Fitting a minibinder to a GNAT acetyltransferase

An arginine extends from a strand of the target, a GNAT family acetyltransferase from Filifactor, toward a loop of an 83-residue minibinder. All structures and outcomes here are computed, and none has been checked by experiment.

Target: MVLFGKYVKLSPMQLEDVEKMISWERHEDILFADYNFPPWSAKEQKKWFLSKTSGTKQCFSIFDREGVLIGYISLRKVNPLLKTGEIGILLRPSAIGKKYGRDALRTFLKWATESEKFRKLKLTVARYNDRAIACYQSVGFVLKRKFFDYCYNDQIVPFEIEGWEKIAPYFKYSGSHLFVQYYEMQIHRDNIRYGA

Starting binder: MILKKEAVIVRDPDGTQLADVFLAKTAKFPGVVHGHLALTDLSGKPSAAFVSFKNADELREYLRGQSDEVQDKVVAMFERVAS

Backbone model:
Amino acid sequence: MVLFGKYVKLSPMQLEDVEKMISWERHEDILFADYNFPPWSAKEQKKWFLSKTSGTKQCFSIFDREGVLIGYISLRKVNPLLKTGEIGILLRPSAIGKKYGRDALRTFLKWATESEKFRKLKLTVARYNDRAIACYQSVGFVLKRKFFDYCYNDQIVPFEIEGWEKIAPYFKYSGSHLFVQYYEMQIHRDNIRYGA
Amino acid sequence: MILKKEAVIVRDPDGTQLADVFLAKTAKFPGVVHGHLALTDLSGKPSAAFVSFKNADELREYLRGQSDEVQDKVVAMFERVAS
Repeated sequence: MVLFGKYVKLSPMQLEDVEKMISWERHEDILFADYNFPPWSAKEQKKWFLSKTSGTKQCFSIFDREGVLIGYISLRKVNPLLKTGEIGILLRPSAIGKKYGRDALRTFLKWATESEKFRKLKLTVARYNDRAIACYQSVGFVLKRKFFDYCYNDQIVPFEIEGWEKIAPYFKYSGSHLFVQYYEMQIHRDNIRYGA
Repeated sequence: MILKKEAVIVRDPDGTQLADVFLAKTAKFPGVVHGHLALTDLSGKPSAAFVSFKNADELREYLRGQSDEVQDKVVAMFERVAS
């Protein structure tokens, strides 16, 4: 089962894709370090792969038209009665800003709503990730709610880094622990924007 | 009376929740850290339980089967709550 977009191809994730993703170039910006894979052992890689594909979960590897692995989309928290689910999407650093994310998302949503009959899909995204938020809005996602959650990257010290004044309001301390604002965004199948 | 408490959520690179952990130490049971641990084992099966730990070794044993990242983060959290 292979899905074709304008710029990308989606196919069911294979275990060997995980090793390739771990070897990708890394985000250097500490705000985005959480998108880097941990240095998982082969055993951990296999366990993670099985966790992404067990039960009702599905995971698609994203390839560009030259066959280069550039990302993945995961589907989780499937409610088969309500026809709802949650998605996650990851692109390698060098693939960001090239329309691959939007194309992959549209390609996936077409399959999810037309073939699998999903009514609604949701995702979460850090408030400081303006590029991702804009991409999701362009596809038809809308803000459902805002919430704070633990920021587990202890290298993020948002009130102490020069140049972070724009994003500092998205963080707060409660006691000694840092929290970051997230958006929960949702798309209804009738609101998907396939063109432009 | 809760003397110390911490919570953490650990996620993979696409934001999938791997662990949601709450630990607390109370005045009534000073030698024990109480936890609510919602874990997804690496086969993808979720579990949630209230469990108490006397020391970090008991917690490490409970976390056997989790990734090193989850184990390290939750044990560090335990040590802060227990101190």

Binder loop residues D12, D14 and T16 face that arginine, R76, or the target's K52, while binder P13 rests against target Y35, F37 and L90. Each variant modifies the current lead, initially the starting binder, and is compared with it.

1. Q: What does E to D at position 6 do? A: Predicted binding is essentially unchanged, so the lead stays. On the binder's first strand, E6 hydrogen-bonds and packs with target H177, which the shorter aspartate only grazes. That contact seems dispensable.

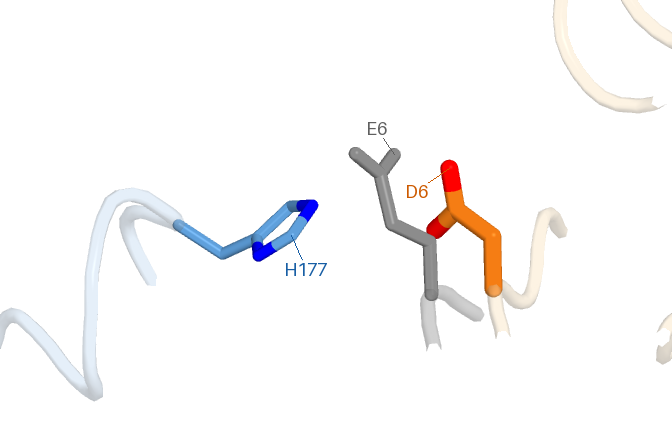
E to D at position 6 beside target H177, with the old side chain gray, the new one orange and target residues blue. Dashes in these pictures mark polar contacts in a single prediction; a bond that most other predictions lack is treated as absent in the text.

2. Q: What about E to K at position 6, D to F at 14 and T to R at 16? A: Predicted binding is greatly reduced, with no reliable pose. In the lead, D14 forms salt bridges with target K52 and R76, and T16 hydrogen-bonds to them. Removing the acid and adding a positive charge probably mismatches this basic patch.

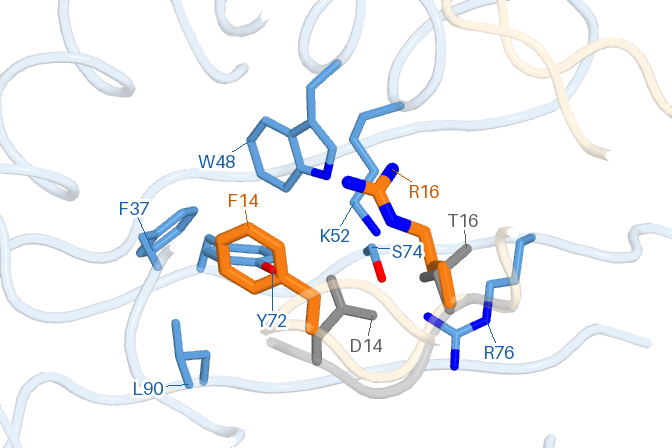
D to F at 14 and T to R at 16, overlaid on the earlier pose near target K52, Y72 and R76.

3. Q: How do V to E at position 8, D to E at 12 and D to I at 14 fare? A: The modelled interaction gets much weaker, and the binder's placement is uncertain. Isoleucine cannot reproduce D14's salt bridges or side-chain hydrogen bonds to target Y72 and S74. Glutamate may also overreach where D12 meets target W48 and K52.

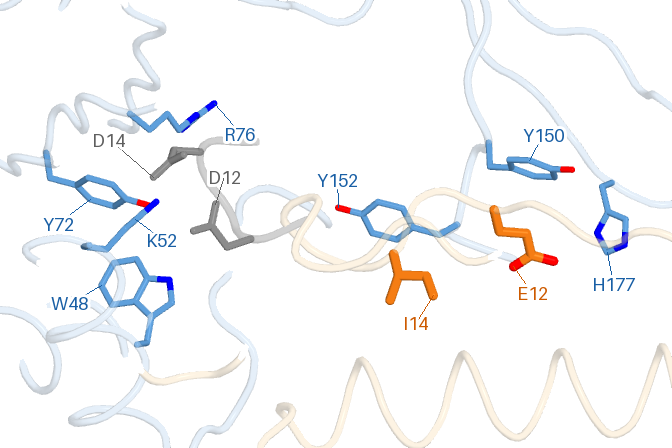
D to I at 14 and D to E at 12, superimposed on the earlier pose by target W48, K52 and R76.

4. Q: What follows from R to M at position 11, P to V at 13 and D to V at 14? A: Predicted binding falls sharply, leaving no trustworthy pose. The variant gives up R11's salt bridge to target D149, the proline ring beside the target's aromatics, and D14's charge. Any of these could matter.

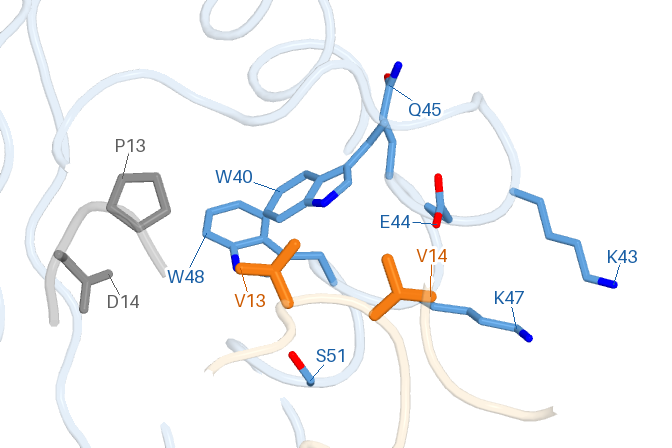
D to V at 14 and P to V at 13, placed on the earlier pose near target W40, K47 and W48.

5. Q: What happens with T to D at position 16? A: Predicted binding is improved, and this becomes the current lead. Threonine's hydrogen bonds to target K52 and R76 give way to salt bridges, suggesting that the patch welcomes more negative charge. The pose also shifts, moving binder P13 from target L90 toward P38 and W40.

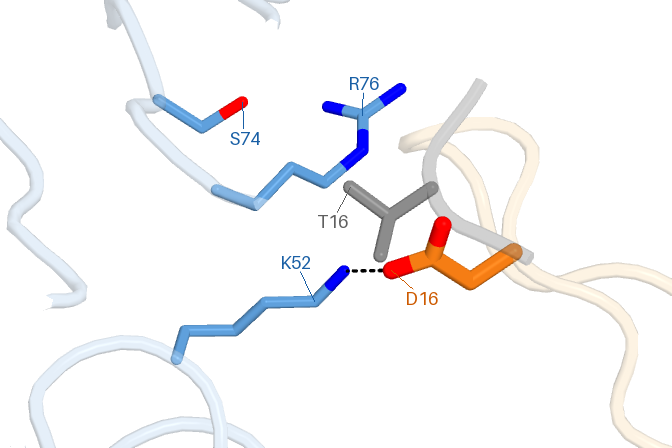
T to D at 16 with target K52, S74 and R76.

6. Q: And K to Q at position 5 with K to R at 73? A: The modelled interaction gets weaker, so neither is kept. Both lysines lack steady target contacts. Q5 now brushes target S176 and H177, and R73, on the binder's second helix, hydrogen-bonds to the backbone of target Y152. These gains do not explain the decline.

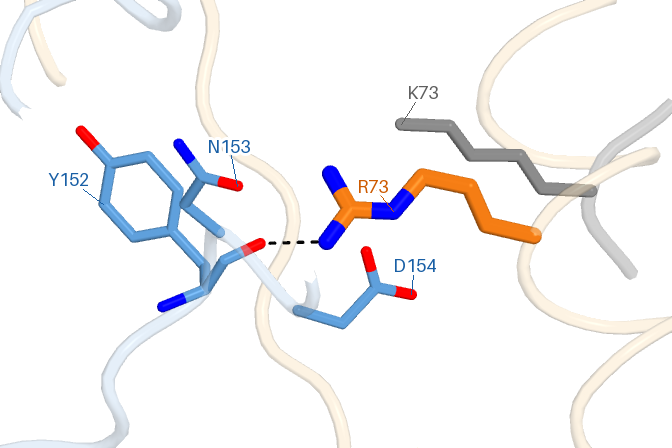
K to R at 73 near target Y152, N153 and D154.

7. Q: What comes of G to D at position 31, L to K at 42 and K to R at 73? A: Predicted binding is far lower, and no dependable pose emerges. Of the original residues, only L42, in a loop, has steady contacts, lying against target W40, E44 and W48. Losing them is one possible cause, but the substitutions cannot be separated here.

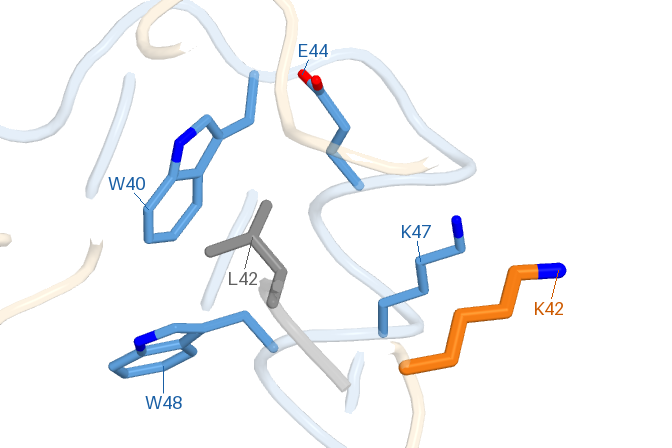
L to K at 42, mapped onto the earlier pose beside target W40, E44, K47 and W48.

8. Q: How about L to K at position 42, V to A at 51 and Q to D at 66? A: The modelled interaction gets stronger, and all three carry forward. Loop residue 66, previously without steady contact, gains a salt bridge to target K47, a plausible source of the benefit. K42 merely skims target K47 and L50, so leucine's packing is evidently not essential. Position 51 stays clear of the target, and a shift in pose returns binder P13 to target L90.

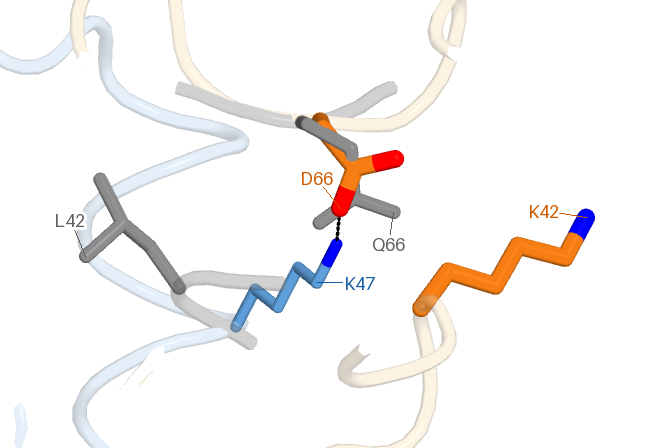
L to K at 42 and Q to D at 66 near target K47, with the old binder overlaid on the new pose.

9. Q: What do E to D at position 6, D to E at 14 and E to V at 69 produce? A: A large drop in predicted binding, with no settled pose. D6 was tolerated earlier and E69 only grazes target P38, so suspicion falls on position 14. Glutamate keeps the charge but may be too long to fit among target K52, Y72, R76 and G88.

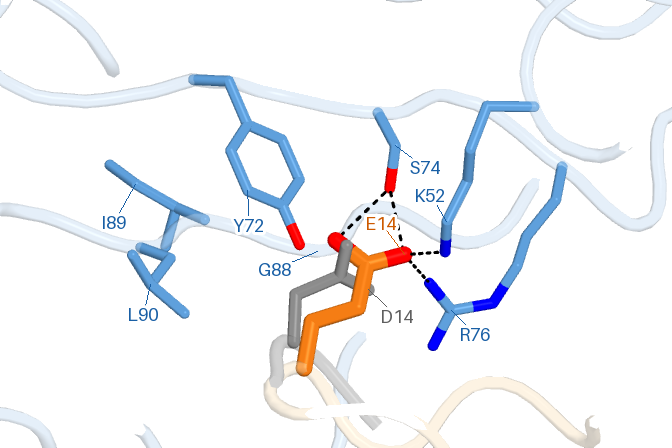
D to E at 14 among target K52, Y72, R76 and G88.

10. Q: What does K to R at position 73 do alone? A: Predicted binding is greatly reduced. Arginine packs against target Y152, while binder D16 loses its salt bridge to target K57 and binder T40 loses hold of target K47. The bulkier group may unsettle the interface, and may have contributed to the declines in variants 6 and 7.

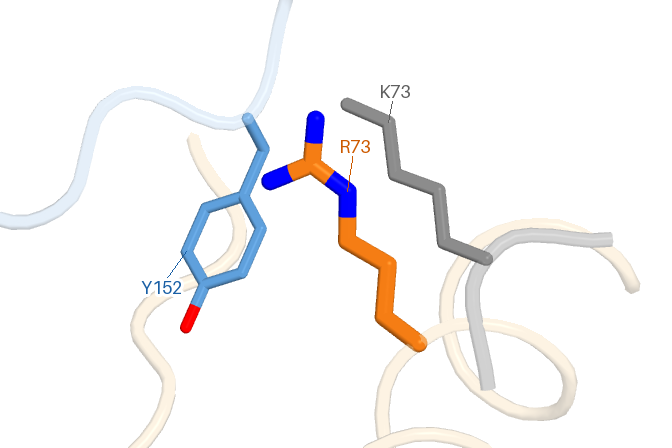
K to R at 73 beside target Y152.

11. Q: What about G to D at position 15, D to E at 66 and E to M at 69? A: The modelled interaction weakens greatly, and the pose is unreliable. G15 lies close to target R76, but the loop may need glycine's backbone freedom more than another acid. Lengthening D66 could also disturb its pairing with target K47.

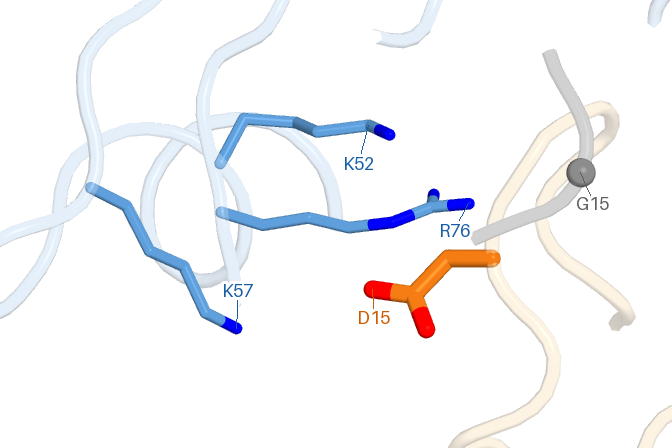
G to D at 15 near target K52, K57 and R76.

12. Q: How do D to Y at positions 12 and 16 and T to E at 40 fare? A: Predicted binding is much reduced, with no credible placement. In the lead, D12 pairs with target K52, D16 with K52, K57 and R76, and T40 rests against target K47. Bulky, neutral tyrosines cannot supply those salt bridges and probably crowd the loop.

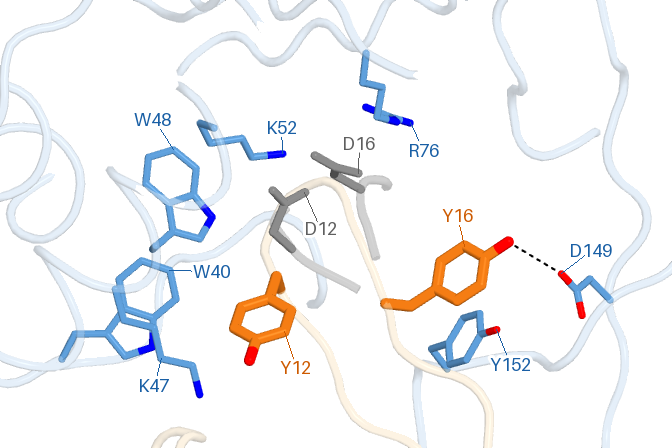
D to Y at 12 and 16, with target W48, K52 and R76.

13. Q: What follows from S to D at position 43, E to N at 69 and M to L at 77? A: Predicted binding improves, making this the current lead. Where E69 only skimmed target P38, the shorter, neutral asparagine packs against it and hydrogen-bonds to target W40. This is the likeliest contributor, since position 43 still just brushes target L50 and 77 has no steady contact.

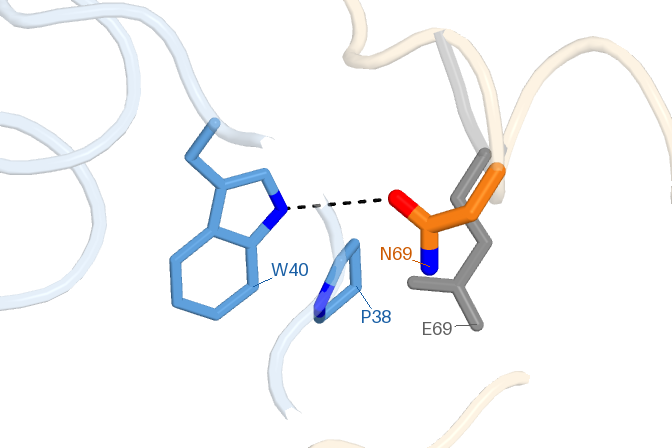
E to N at 69 with target P38 and W40.

14. Q: And V to Y at position 8 with L to E at 18? A: The modelled interaction becomes far weaker. Tyrosine extends valine's packing on target Y152 to D149 and Y150, but binder A7 loses its backbone hydrogen bond to Y152. The ring may displace the strand. Alternatively, a charge at 18, which still grazes target W40 and W48, may be costly.

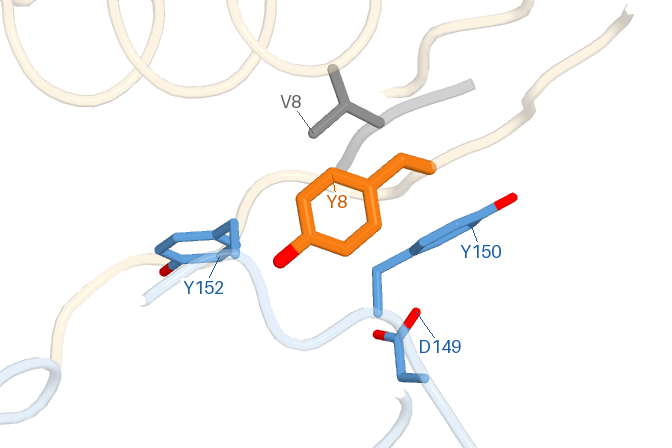
V to Y at 8 against target D149, Y150 and Y152.

15. Q: What happens with E to A at position 6, D to I at 43 and G to R at 44? A: Predicted binding drops steeply, and the pose is indeterminate. Alanine cannot keep E6's hydrogen bond to target H177, though that seemed dispensable earlier. G44 sits close to target K47, L50, S51 and S54, where a large positive side chain could clash.

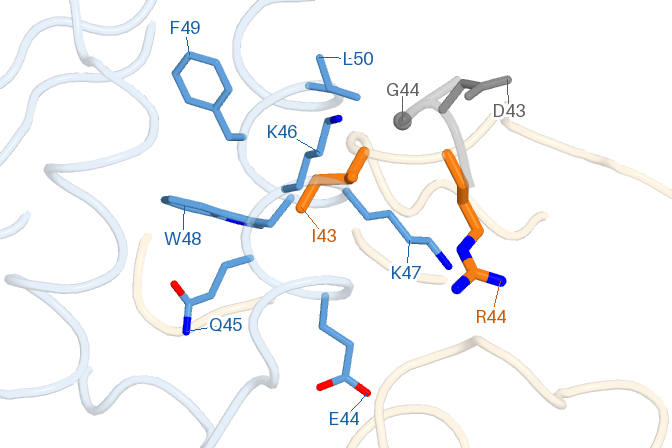
D to I at 43 and G to R at 44, set on the earlier pose near target K47 and L50.

16. Q: What do D to A at position 12 and P to A at 13 do? A: The modelled interaction is much weaker, with no convincing pose. Alanines cannot match D12's polar bonds to target W48 and K52 or P13's ring against target Y35, F37 and L90. At least one of the pair appears important.

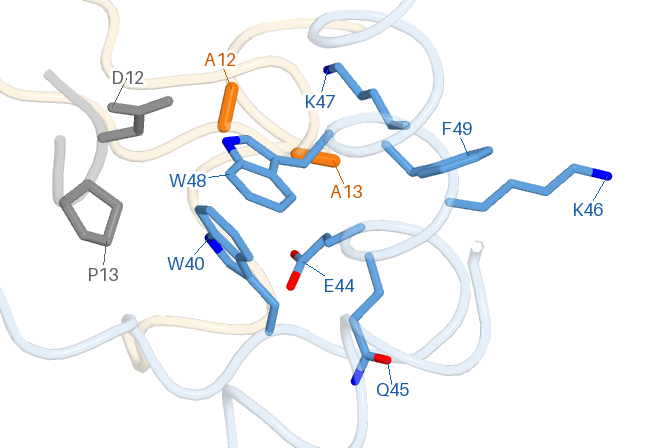
P to A at 13 and D to A at 12, overlaid on the earlier pose near target W40, K47 and W48.

17. Q: What about K to Q at position 5 with Q to R at 71? A: Predicted binding is improved, and both are kept. Neither position steadily touches the target before or after, so contacts offer no explanation.

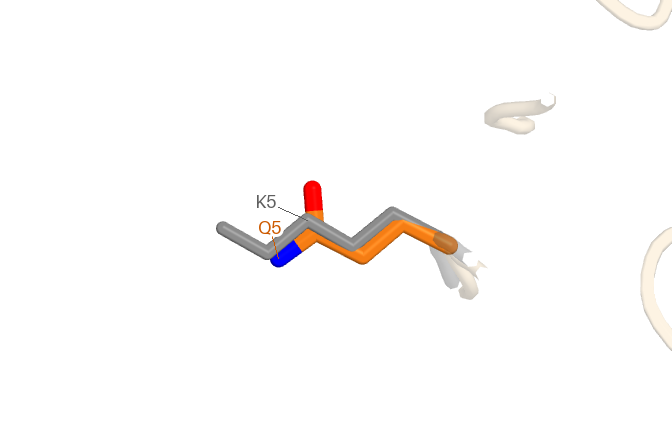
K to Q at 5, with no target residue near enough to draw.

Variant 17 is the best overall, combining the substitutions from variants 5, 8, 13 and 17. Its modelled interface is confident, and its predicted binding is far stronger than the starting binder's.

Final binder: MILKQEAVIVRDPDGDQLADVFLAKTAKFPGVVHGHLALTDKDGKPSAAFASFKNADELREYLRGDSDNVRDKVVALFERVAS

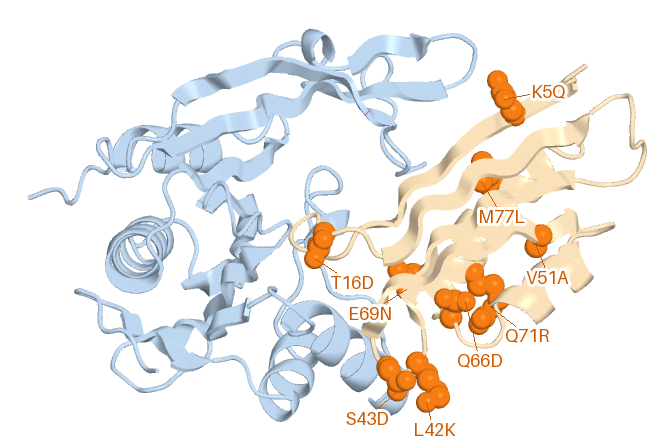
The final complex, target pale blue and binder pale orange, with side chains that differ from the start as orange spheres.

The predictions favor a compact acidic loop: aspartates at binder positions 12, 14 and 16 facing the target's K52, R76 and K57, with P13 against its Y35, F37 and L90, and glycine at 15. Around that loop, they favor binder V8 beside target Y152, R11 paired with target D149, T40 and D66 at target K47, and N69 against target P38 and W40. They disfavor arginine at 73, and variants with longer or hydrophobic replacements for the loop aspartates, or bulk at 8 or 44. Only the gain from D16 and the penalty from R73 are shown in isolation; the other preferences are inferred from contacts and combined substitutions.